Researcher: Which surface of the target, cytochrome b561 from Pseudomonadaceae, does this antibody Fv cover? Here are the sequences.

Target: MIRFHGQAATHNAGLLIGRLCRHFHHKGSIETMEDGAQVRFDFGQCRMRAVAEHLLLDCQVADEPAGQRMRFVLEDHLLRFARHETLQLEWQAAPLEDDA

Starting Fv: VH: EVQLQESGPSLVKPSQTLSLTCSVTGDSVALYFWSWIRKFPGNKLEYMGYINDEGDTKYHPSLKSRISITRDTSKNQYYLQLNSVTTEDTATYYCARWLDGYWGQGTSVTVSS VL: DIVLTQSPATLSVTPGDSVSLSCRASQSVNYALHWYQQKSHESPRLLIKYASSRMSGIPSRFSGSGSGTDFTLSINSVETEDFGMYFCQQDYKQSSTFGGGTKLEIK

Predicted structure:
């Protein structure tokens, strides 16, 4: 298991989360929560949160190829959804929160 | 359950404007990205463009001078206008929600004198 | 425009065979390559998006692989309902384009 974080400065984190969740919705793929949502893909999962003036992404994938796909898919969609602002995602490796 | 249905004329004369409607049930047009795609005789598919959830559009460059995609969120519909059609615009036209697998059944349009 | 070249144009097989369909892009599309099935008189059905992500409800015998310029759709043990046209679509930067299709037909 590989874990990594993404973040972007934005005034519209909640809107972007909503657009992404609606686009990827299928039965059981979305879990909503007070400050964001979690999206489950076949190649991994991503927790998204709107915190202050940031969109935060916390991703877990099985291996490095799945991580490359996750980052590409998230960037491709979020950049399209953020048409009226410049969005720059920054990625950073992270340790797993809990020993699984 | 999301459903899309194309409607409009099946025959249009050259130089006229082709106007099609996509009627959507099961979800709001205001919340998603919506596309038009067409299939020519001979099984060639062309992505024509989309309208996003803020009403902004993006079109295929070869169509940009004569295509218009619009929406009416109160009717839960979105539209295709294609100006100055020729026989080369004869195709089956599909409305679709962007990249999530929901497509209309398609409507056949012939451009002929 | 990015040109997608699908091969073969026609693939004749017996149910139970396993097959691979090729899609090659004229320049890199990274992972932005999607696969559709279209049967006669039906609208296209999205099978796989982003090279390998199978859509909900698509049987596990369908799988996709590749990135950049070379992509493959694999069908393990073809069933009679699988015959029809298969298209790839790229949706990378500028305008989206489709391949010319591969017809999967019964031998």
């Amino acid at each position: 298991m590989i874990r990594f974080h993404g973040q972007a400065a934005t005034h519209n984190a909640g809107l972007l989360i909503g657009r992404l969740c609606r686009h990827f919705h299928h039965k059981g793929s979305i879990e909503t929560m007070e400050d964001g949502a979690q999206v489950r893909f076949d190649f991994g999962q991503c927790r998204m949160r709107a915190v202050a003036e940031h969109l935060l992404l916390d991703c877990q994938v099985a291996d490095e190829p799945a991580g490359q796909r996750m980052r590409f898919v998230l960037e491709d969609h979020l950049l399209r959804f953020a048409r009226h602002e410049t969005l720059q995602l920054e990625w950073q490796a992270a340790p797993l929160e809990d020993d699984a | 359950e999301v459903q899309l249905q194309e409607s409009g004329p099946s025959l249009v004369k050259p130089s006229q404007t082709l106007s099609l409607t996509c009627s959507v049930t099961g979800d709001s047009v205001a919340l998603y990205f919506w596309s038009w795609i067409r299939k020519f005789p001979g099984n060639k598919l062309e992505y024509m463009g989309y309208i996003n959830d803020e009403g902004d559009t993006k079109y295929h460059p070869s169509l940009k001078s004569r295509i218009s995609i619009t929406r009416d969120t109160s009717k839960n519909q979105y539209y295709l206008q294609l100006n100055s059609v020729t026989t080369e615009d004869t195709a089956t036209y599909y409305c679709a929600r962007w990249l999530d697998g929901y497509w209309g059944q398609g409507t056949s349009v012939t451009v002929s004198s | 425009d990015i040109v997608l070249t699908q091969s073969p144009a026609t693939l004749s097989v017996t149910p139970g065979d396993s097959v691979s369909l090729s899609c090659r892009a004229s320049q890199s599309v990274n992972y932005a390559l999607h696969w559709y099935q279209q049967k006669s008189h039906e609208s296209p059905r999205l099978l796989i998006k982003y090279a390998s992500s199978r859509m909900s409800g698509i049987p596990s015998r369908f799988s996709g692989s590749g990135s950049g310029t070379d992509f493959t759709l694999s069908i393990n043990s073809v069933e009679t309902e699988d015959f029809g046209m298969y298209f790839c679509q790229q949706d990378y930067k500028q305008s989206s384009t489709f391949g010319g299709g591969t017809k999967l037909e019964i031998k």

Modeller: A mostly helical face, where arginines such as R19, R22 and R80 accompany the rings of H23, F72, H77 and F81. Structures and effects on binding here are all computed, not measured. Numbering is sequential along each chain, and residues without a heavy-chain or light-chain label are the target's. Each mutant is built on and compared with the best design so far, the reference.

Researcher: What does heavy-chain D53Q, in CDR-H2, do?

Modeller: It outperforms the start by a wide margin in silico and becomes the reference. Glutamine still lies against R19 but gives up the aspartate's salt bridges to R19 and R22. Heavy-chain L31 loses its backbone hydrogen bond to R22, while heavy-chain F33 gains contact with R80. These contacts don't readily explain so large a gain.

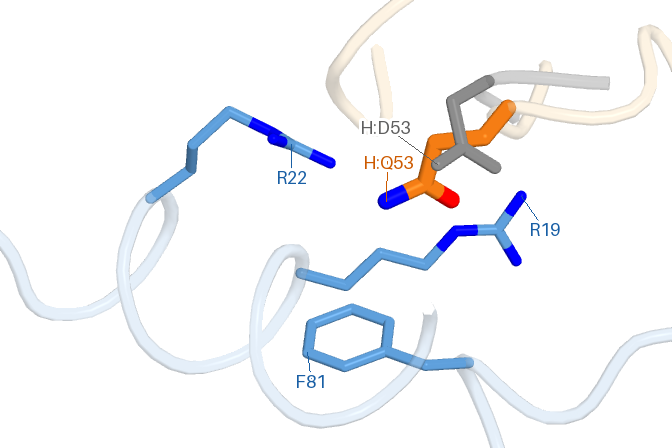
Heavy-chain D53Q with R19, R22 and F81, showing the old side chain in gray, the new in orange and target residues in blue. Each close-up shows one of several predicted models, with close polar atoms joined by dashes; the discussion ignores those that don't recur across predictions.

Researcher: And light-chain A32V with S52Q?

Modeller: The pair is predicted to bind far more weakly, so the reference stands. In it, the CDR-L1 alanine touches F72 and the CDR-L2 serine hydrogen-bonds to R69. The mutant has no reliable placement on the target. Either larger side chain might crowd the interface.

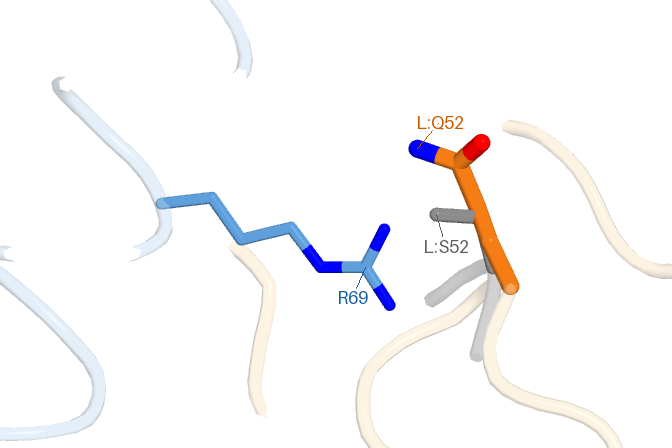
Light-chain S52Q with target R69.

Researcher: What about heavy-chain E54Q with light-chain S52W?

Modeller: This mutant badly underperforms in silico and is dropped, its binding position uncertain. It removes a CDR-H2 glutamate that forms salt bridges with R19 and R83, and puts a bulky ring where serine meets R69. Lost charge, added bulk or both could be responsible.

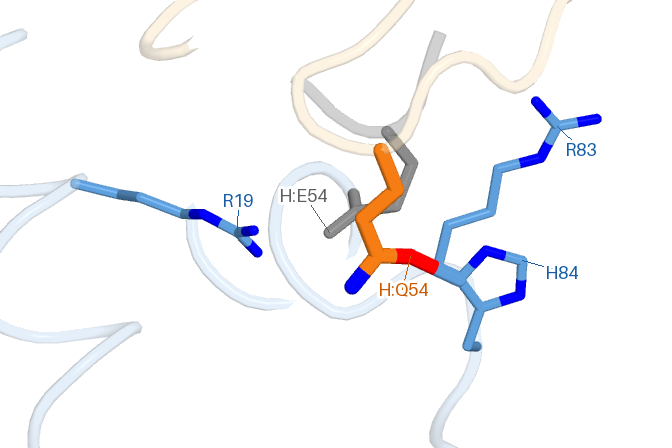
Heavy-chain E54Q with target R19, R83 and H84.

Researcher: How do heavy-chain Y32L and light-chain Y31H fare together?

Modeller: Predicted binding is much weaker, and neither is kept. The CDR-H1 tyrosine rests on R22, while the CDR-L1 tyrosine covers Q68, R69 and F72 and hydrogen-bonds to Q68. Smaller replacements may not fill those spaces, but without a dependable complex, neither mutation can be singled out.

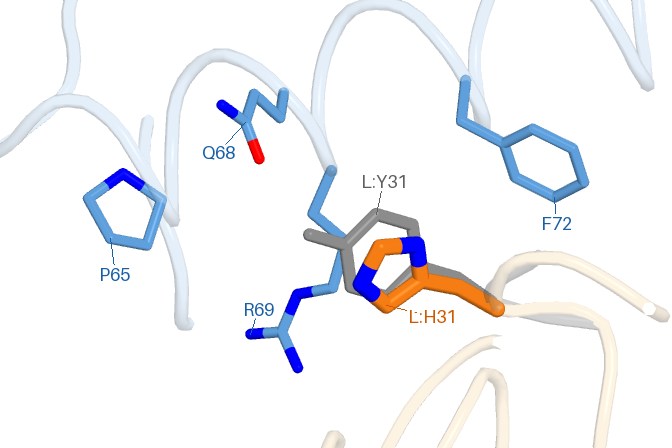
Light-chain Y31H, laid onto the reference's pose, with target P65, Q68, R69 and F72.

Researcher: What happens with heavy-chain L99E, in CDR-H3?

Modeller: It is predicted to bind more tightly and becomes the reference. Leucine only grazes H23, whereas glutamate rests against it and hydrogen-bonds to both H23 and H77. Heavy-chain E54 also picks up contact with H84. Pairing with the histidines apparently outweighs the like charge of nearby D76.

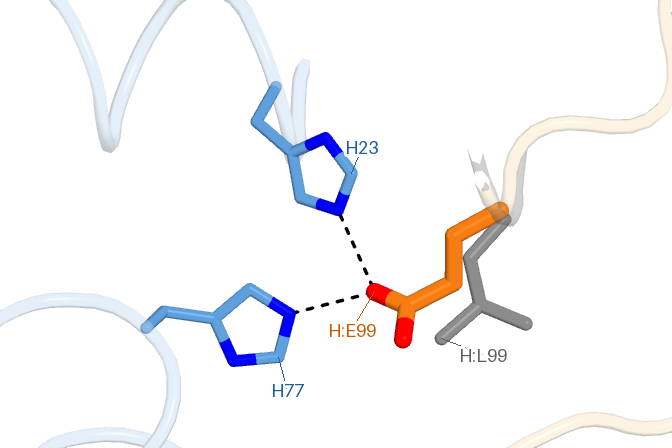
Heavy-chain L99E with target H23 and H77.

Researcher: And light-chain N30R with A32G, in CDR-L1?

Modeller: Together they outperform the reference in silico, and both carry forward. Arginine keeps the asparagine's contact with F72 and adds a salt bridge to E75, while glycine retains little of the alanine's contact with F72. Light-chain Y50 gains packing on R69, and heavy-chain E99 loses its packing on H23. The salt bridge is a plausible cause, but neither mutation appears alone.

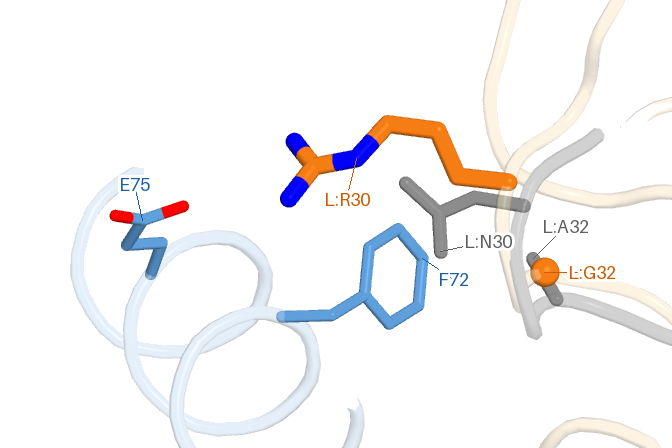
Light-chain N30R and A32G with target F72 and E75.

Researcher: Does light-chain Y92W, in CDR-L3, change anything?

Modeller: Predicted binding is about the same, so tyrosine stays. Both rings lie against F72, and the larger one finds no additional partner.

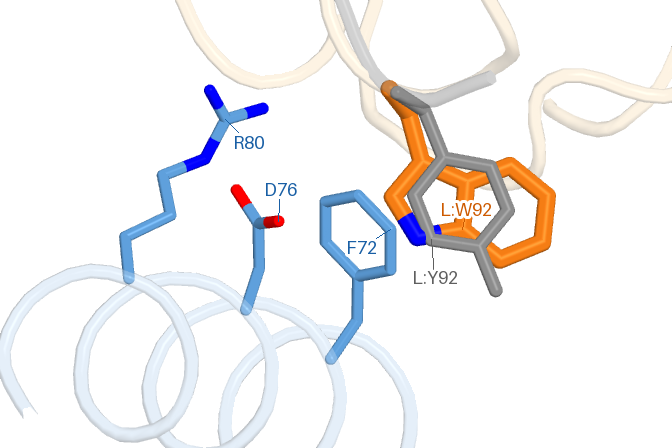
Light-chain Y92W with target F72, D76 and R80.

Researcher: What about heavy-chain L31K, in CDR-H1?

Modeller: It underperforms heavily in silico and is discarded. Lysine sits against R22 just as leucine does, but brings a positive charge to an arginine. Repulsion is the likely cost.

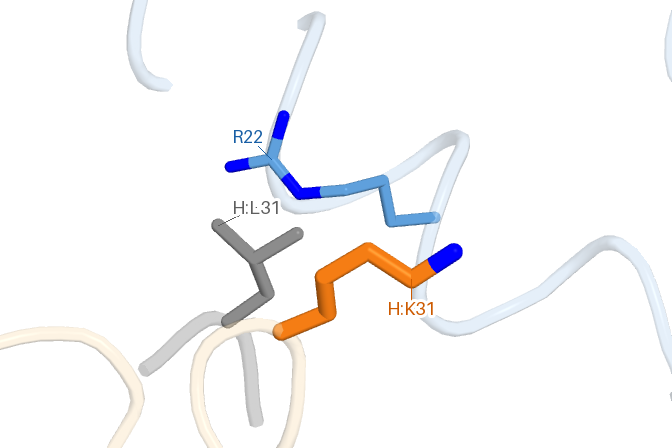
Heavy-chain L31K with target R22.

Researcher: And light-chain V29A, in CDR-L1?

Modeller: It comes out level in silico, leaving the reference unchanged. Valine and alanine both merely brush F72, so there seems little to lose.

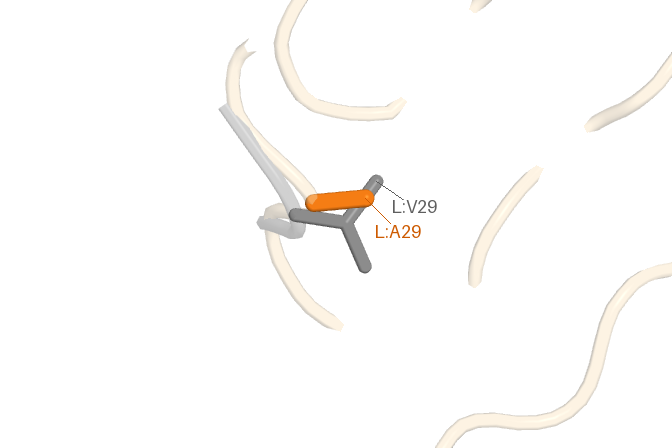
Light-chain V29A, with no target residue near enough to draw.

Researcher: How does heavy-chain E54Q do alongside heavy-chain W98T?

Modeller: The combination is predicted to bind much more weakly and is set aside, with no trustworthy binding arrangement. It neutralizes the partner of R19 and R83 and removes the CDR-H3 tryptophan that lies against H23, H77, R80 and F81. Both mutants containing heavy-chain E54Q fall sharply, but each has another mutation that could account for that.

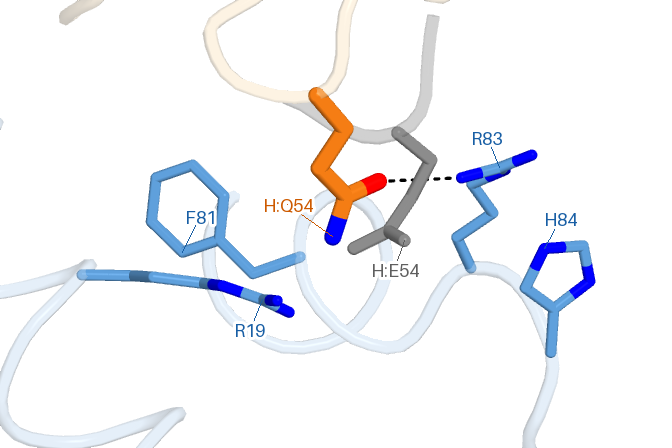
Heavy-chain E54Q with target R19, F81, R83 and H84.

Researcher: What does light-chain Y50F, in CDR-L2, do?

Modeller: Predicted binding hardly moves, and tyrosine is retained. Phenylalanine keeps the packing on F24, V73 and H77 but loses contact with R69 and the hydrogen bond to H77. The hydroxyl appears dispensable.

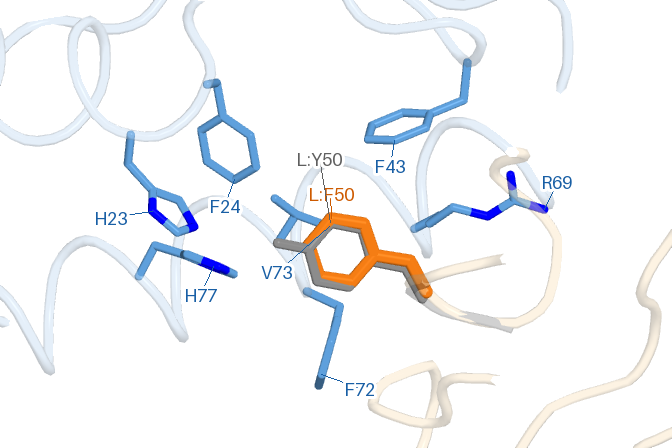
Light-chain Y50F with target H23, F24, F43, R69, F72, V73 and H77.

Researcher: And heavy-chain W98D?

Modeller: It drastically underperforms the reference in silico, so tryptophan stays. The broad ring spans H23, H77, R80 and F81, whereas aspartate holds no lasting contact, and neighboring contacts shift. This mutation comes alone, so the position itself matters. The patch probably needs a large nonpolar surface, which a short acid cannot supply even with R80 nearby.

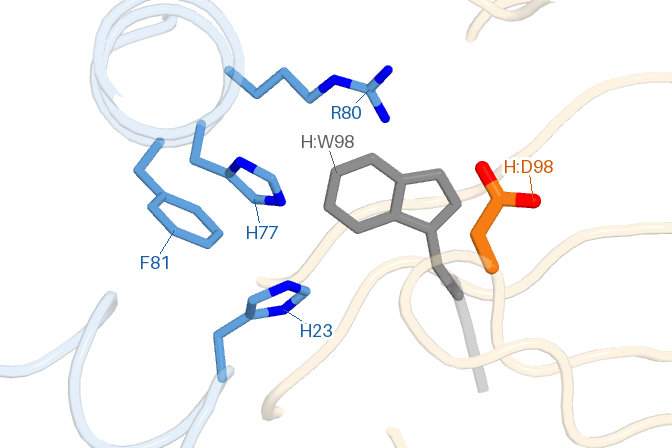
Heavy-chain W98D with target H23, H77, R80 and F81.

Researcher: What about light-chain D91W, in CDR-L3?

Modeller: Weaker binding is predicted, and it isn't adopted. Aspartate holds R80 through a salt bridge and a backbone hydrogen bond. Tryptophan loses both and simply leans on the arginine, apparently a poor exchange.

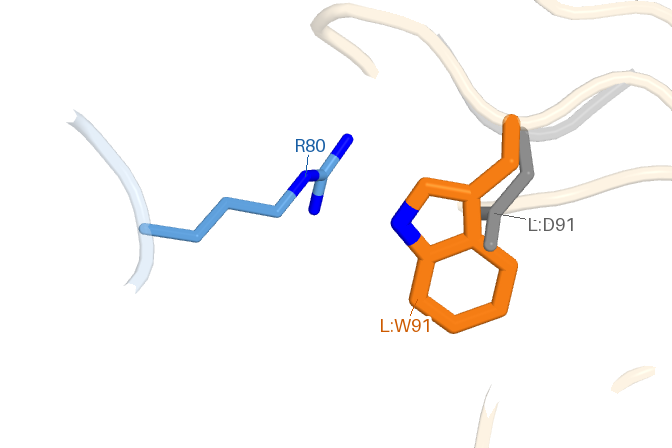
Light-chain D91W with target R80.

Researcher: How does heavy-chain F33Y, in CDR-H1, compare?

Modeller: It underperforms in silico, so phenylalanine remains. Tyrosine keeps the contact with F81 but trades packing on R80 for a hydrogen bond to its backbone, and light-chain Y50 loses contact with R69. The new bond may not repay the lost packing and the cost of taking a hydroxyl out of water.

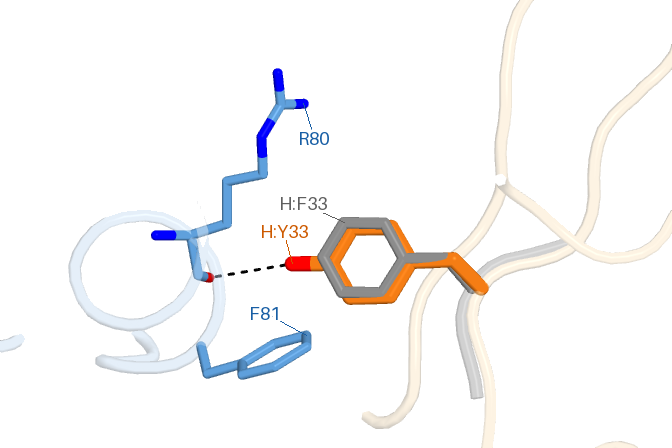
Heavy-chain F33Y with target R80 and F81.

Researcher: And light-chain D91Q?

Modeller: This mutant is predicted to bind more weakly and is left behind. Glutamine preserves the backbone hydrogen bond to R80, and light-chain Y92 adds its own, but the salt bridge is gone. Both replacements here lose that bridge, suggesting the negative charge is what counts.

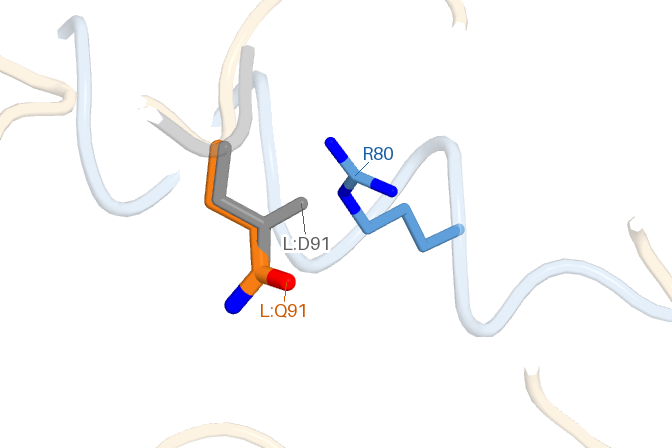
Light-chain D91Q with target R80.

Researcher: What happens with light-chain R54S, in CDR-L2?

Modeller: The two are about even in silico, and the reference holds. Arginine and serine alike scarcely reach D42, so the positive charge seems to contribute little.

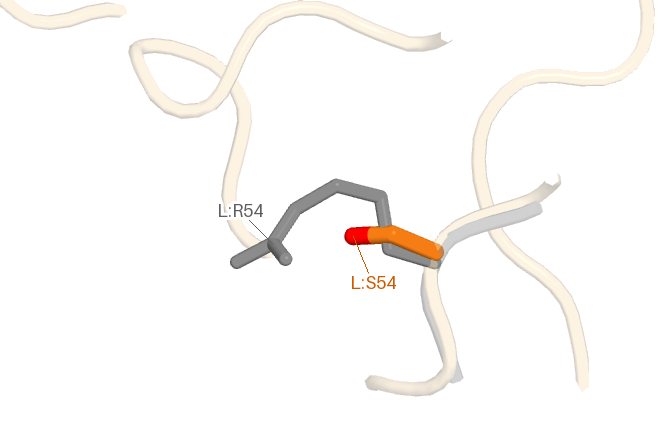
Light-chain R54S, with no target residue close enough to show.

Researcher: And light-chain Y50T?

Modeller: Predicted binding is essentially unchanged, and tyrosine stays. Threonine touches only V73, giving up F24, R69 and H77, including the hydrogen bond. The contacts don't explain this tolerance, which shows that a well-connected residue need not be essential.

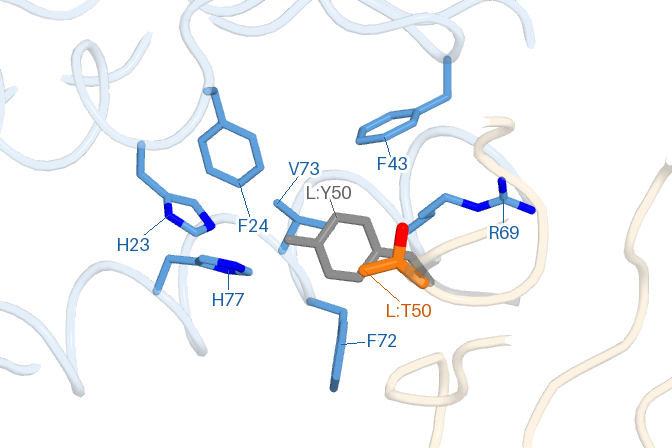
Light-chain Y50T with target H23, F24, F43, R69, F72, V73 and H77.

Researcher: Which design is best overall?

Modeller: The one carrying heavy-chain D53Q and L99E with light-chain N30R and A32G. It is predicted to bind far more tightly than the start, through a confidently modelled interface.

Final Fv: VH: EVQLQESGPSLVKPSQTLSLTCSVTGDSVALYFWSWIRKFPGNKLEYMGYINQEGDTKYHPSLKSRISITRDTSKNQYYLQLNSVTTEDTATYYCARWEDGYWGQGTSVTVSS VL: DIVLTQSPATLSVTPGDSVSLSCRASQSVRYGLHWYQQKSHESPRLLIKYASSRMSGIPSRFSGSGSGTDFTLSINSVETEDFGMYFCQQDYKQSSTFGGGTKLEIK

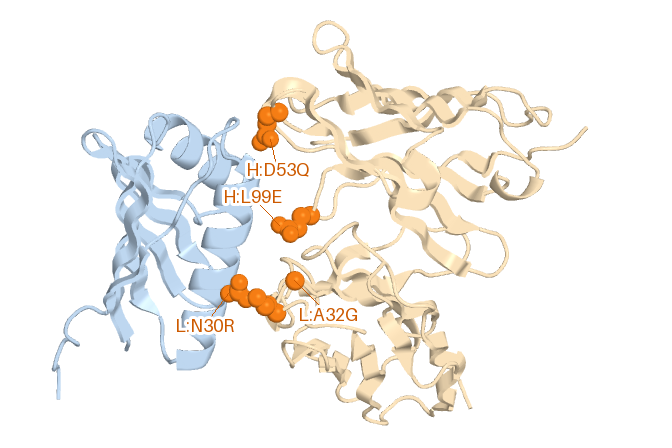
The whole final complex, with the target pale blue, the binder pale orange and side chains that differ from the start as orange spheres.

Researcher: So what does this target want from a binder?

Modeller: The predictions favor a large aromatic at heavy-chain 98 against H23, H77, R80 and F81, with phenylalanine at heavy-chain 33 against R80 and F81. They favor acids at light-chain 91 for R80 and heavy-chain 99 for the histidines, yet neutral glutamine over aspartate at heavy-chain 53, so not every salt bridge pays. Light-chain R30, reaching E75, is favored together with light-chain G32.

Heavy-chain Y32 and E54 and light-chain Y31 and S52 look worth keeping, though they change only in paired mutations. Light-chain 29, 50, 54 and 92 tolerate the substitutions tried. The predictions argue against a positive charge at heavy-chain 31 beside R22, a hydroxyl on the ring at heavy-chain 33, a neutral residue at light-chain 91 and a short polar side chain at heavy-chain 98.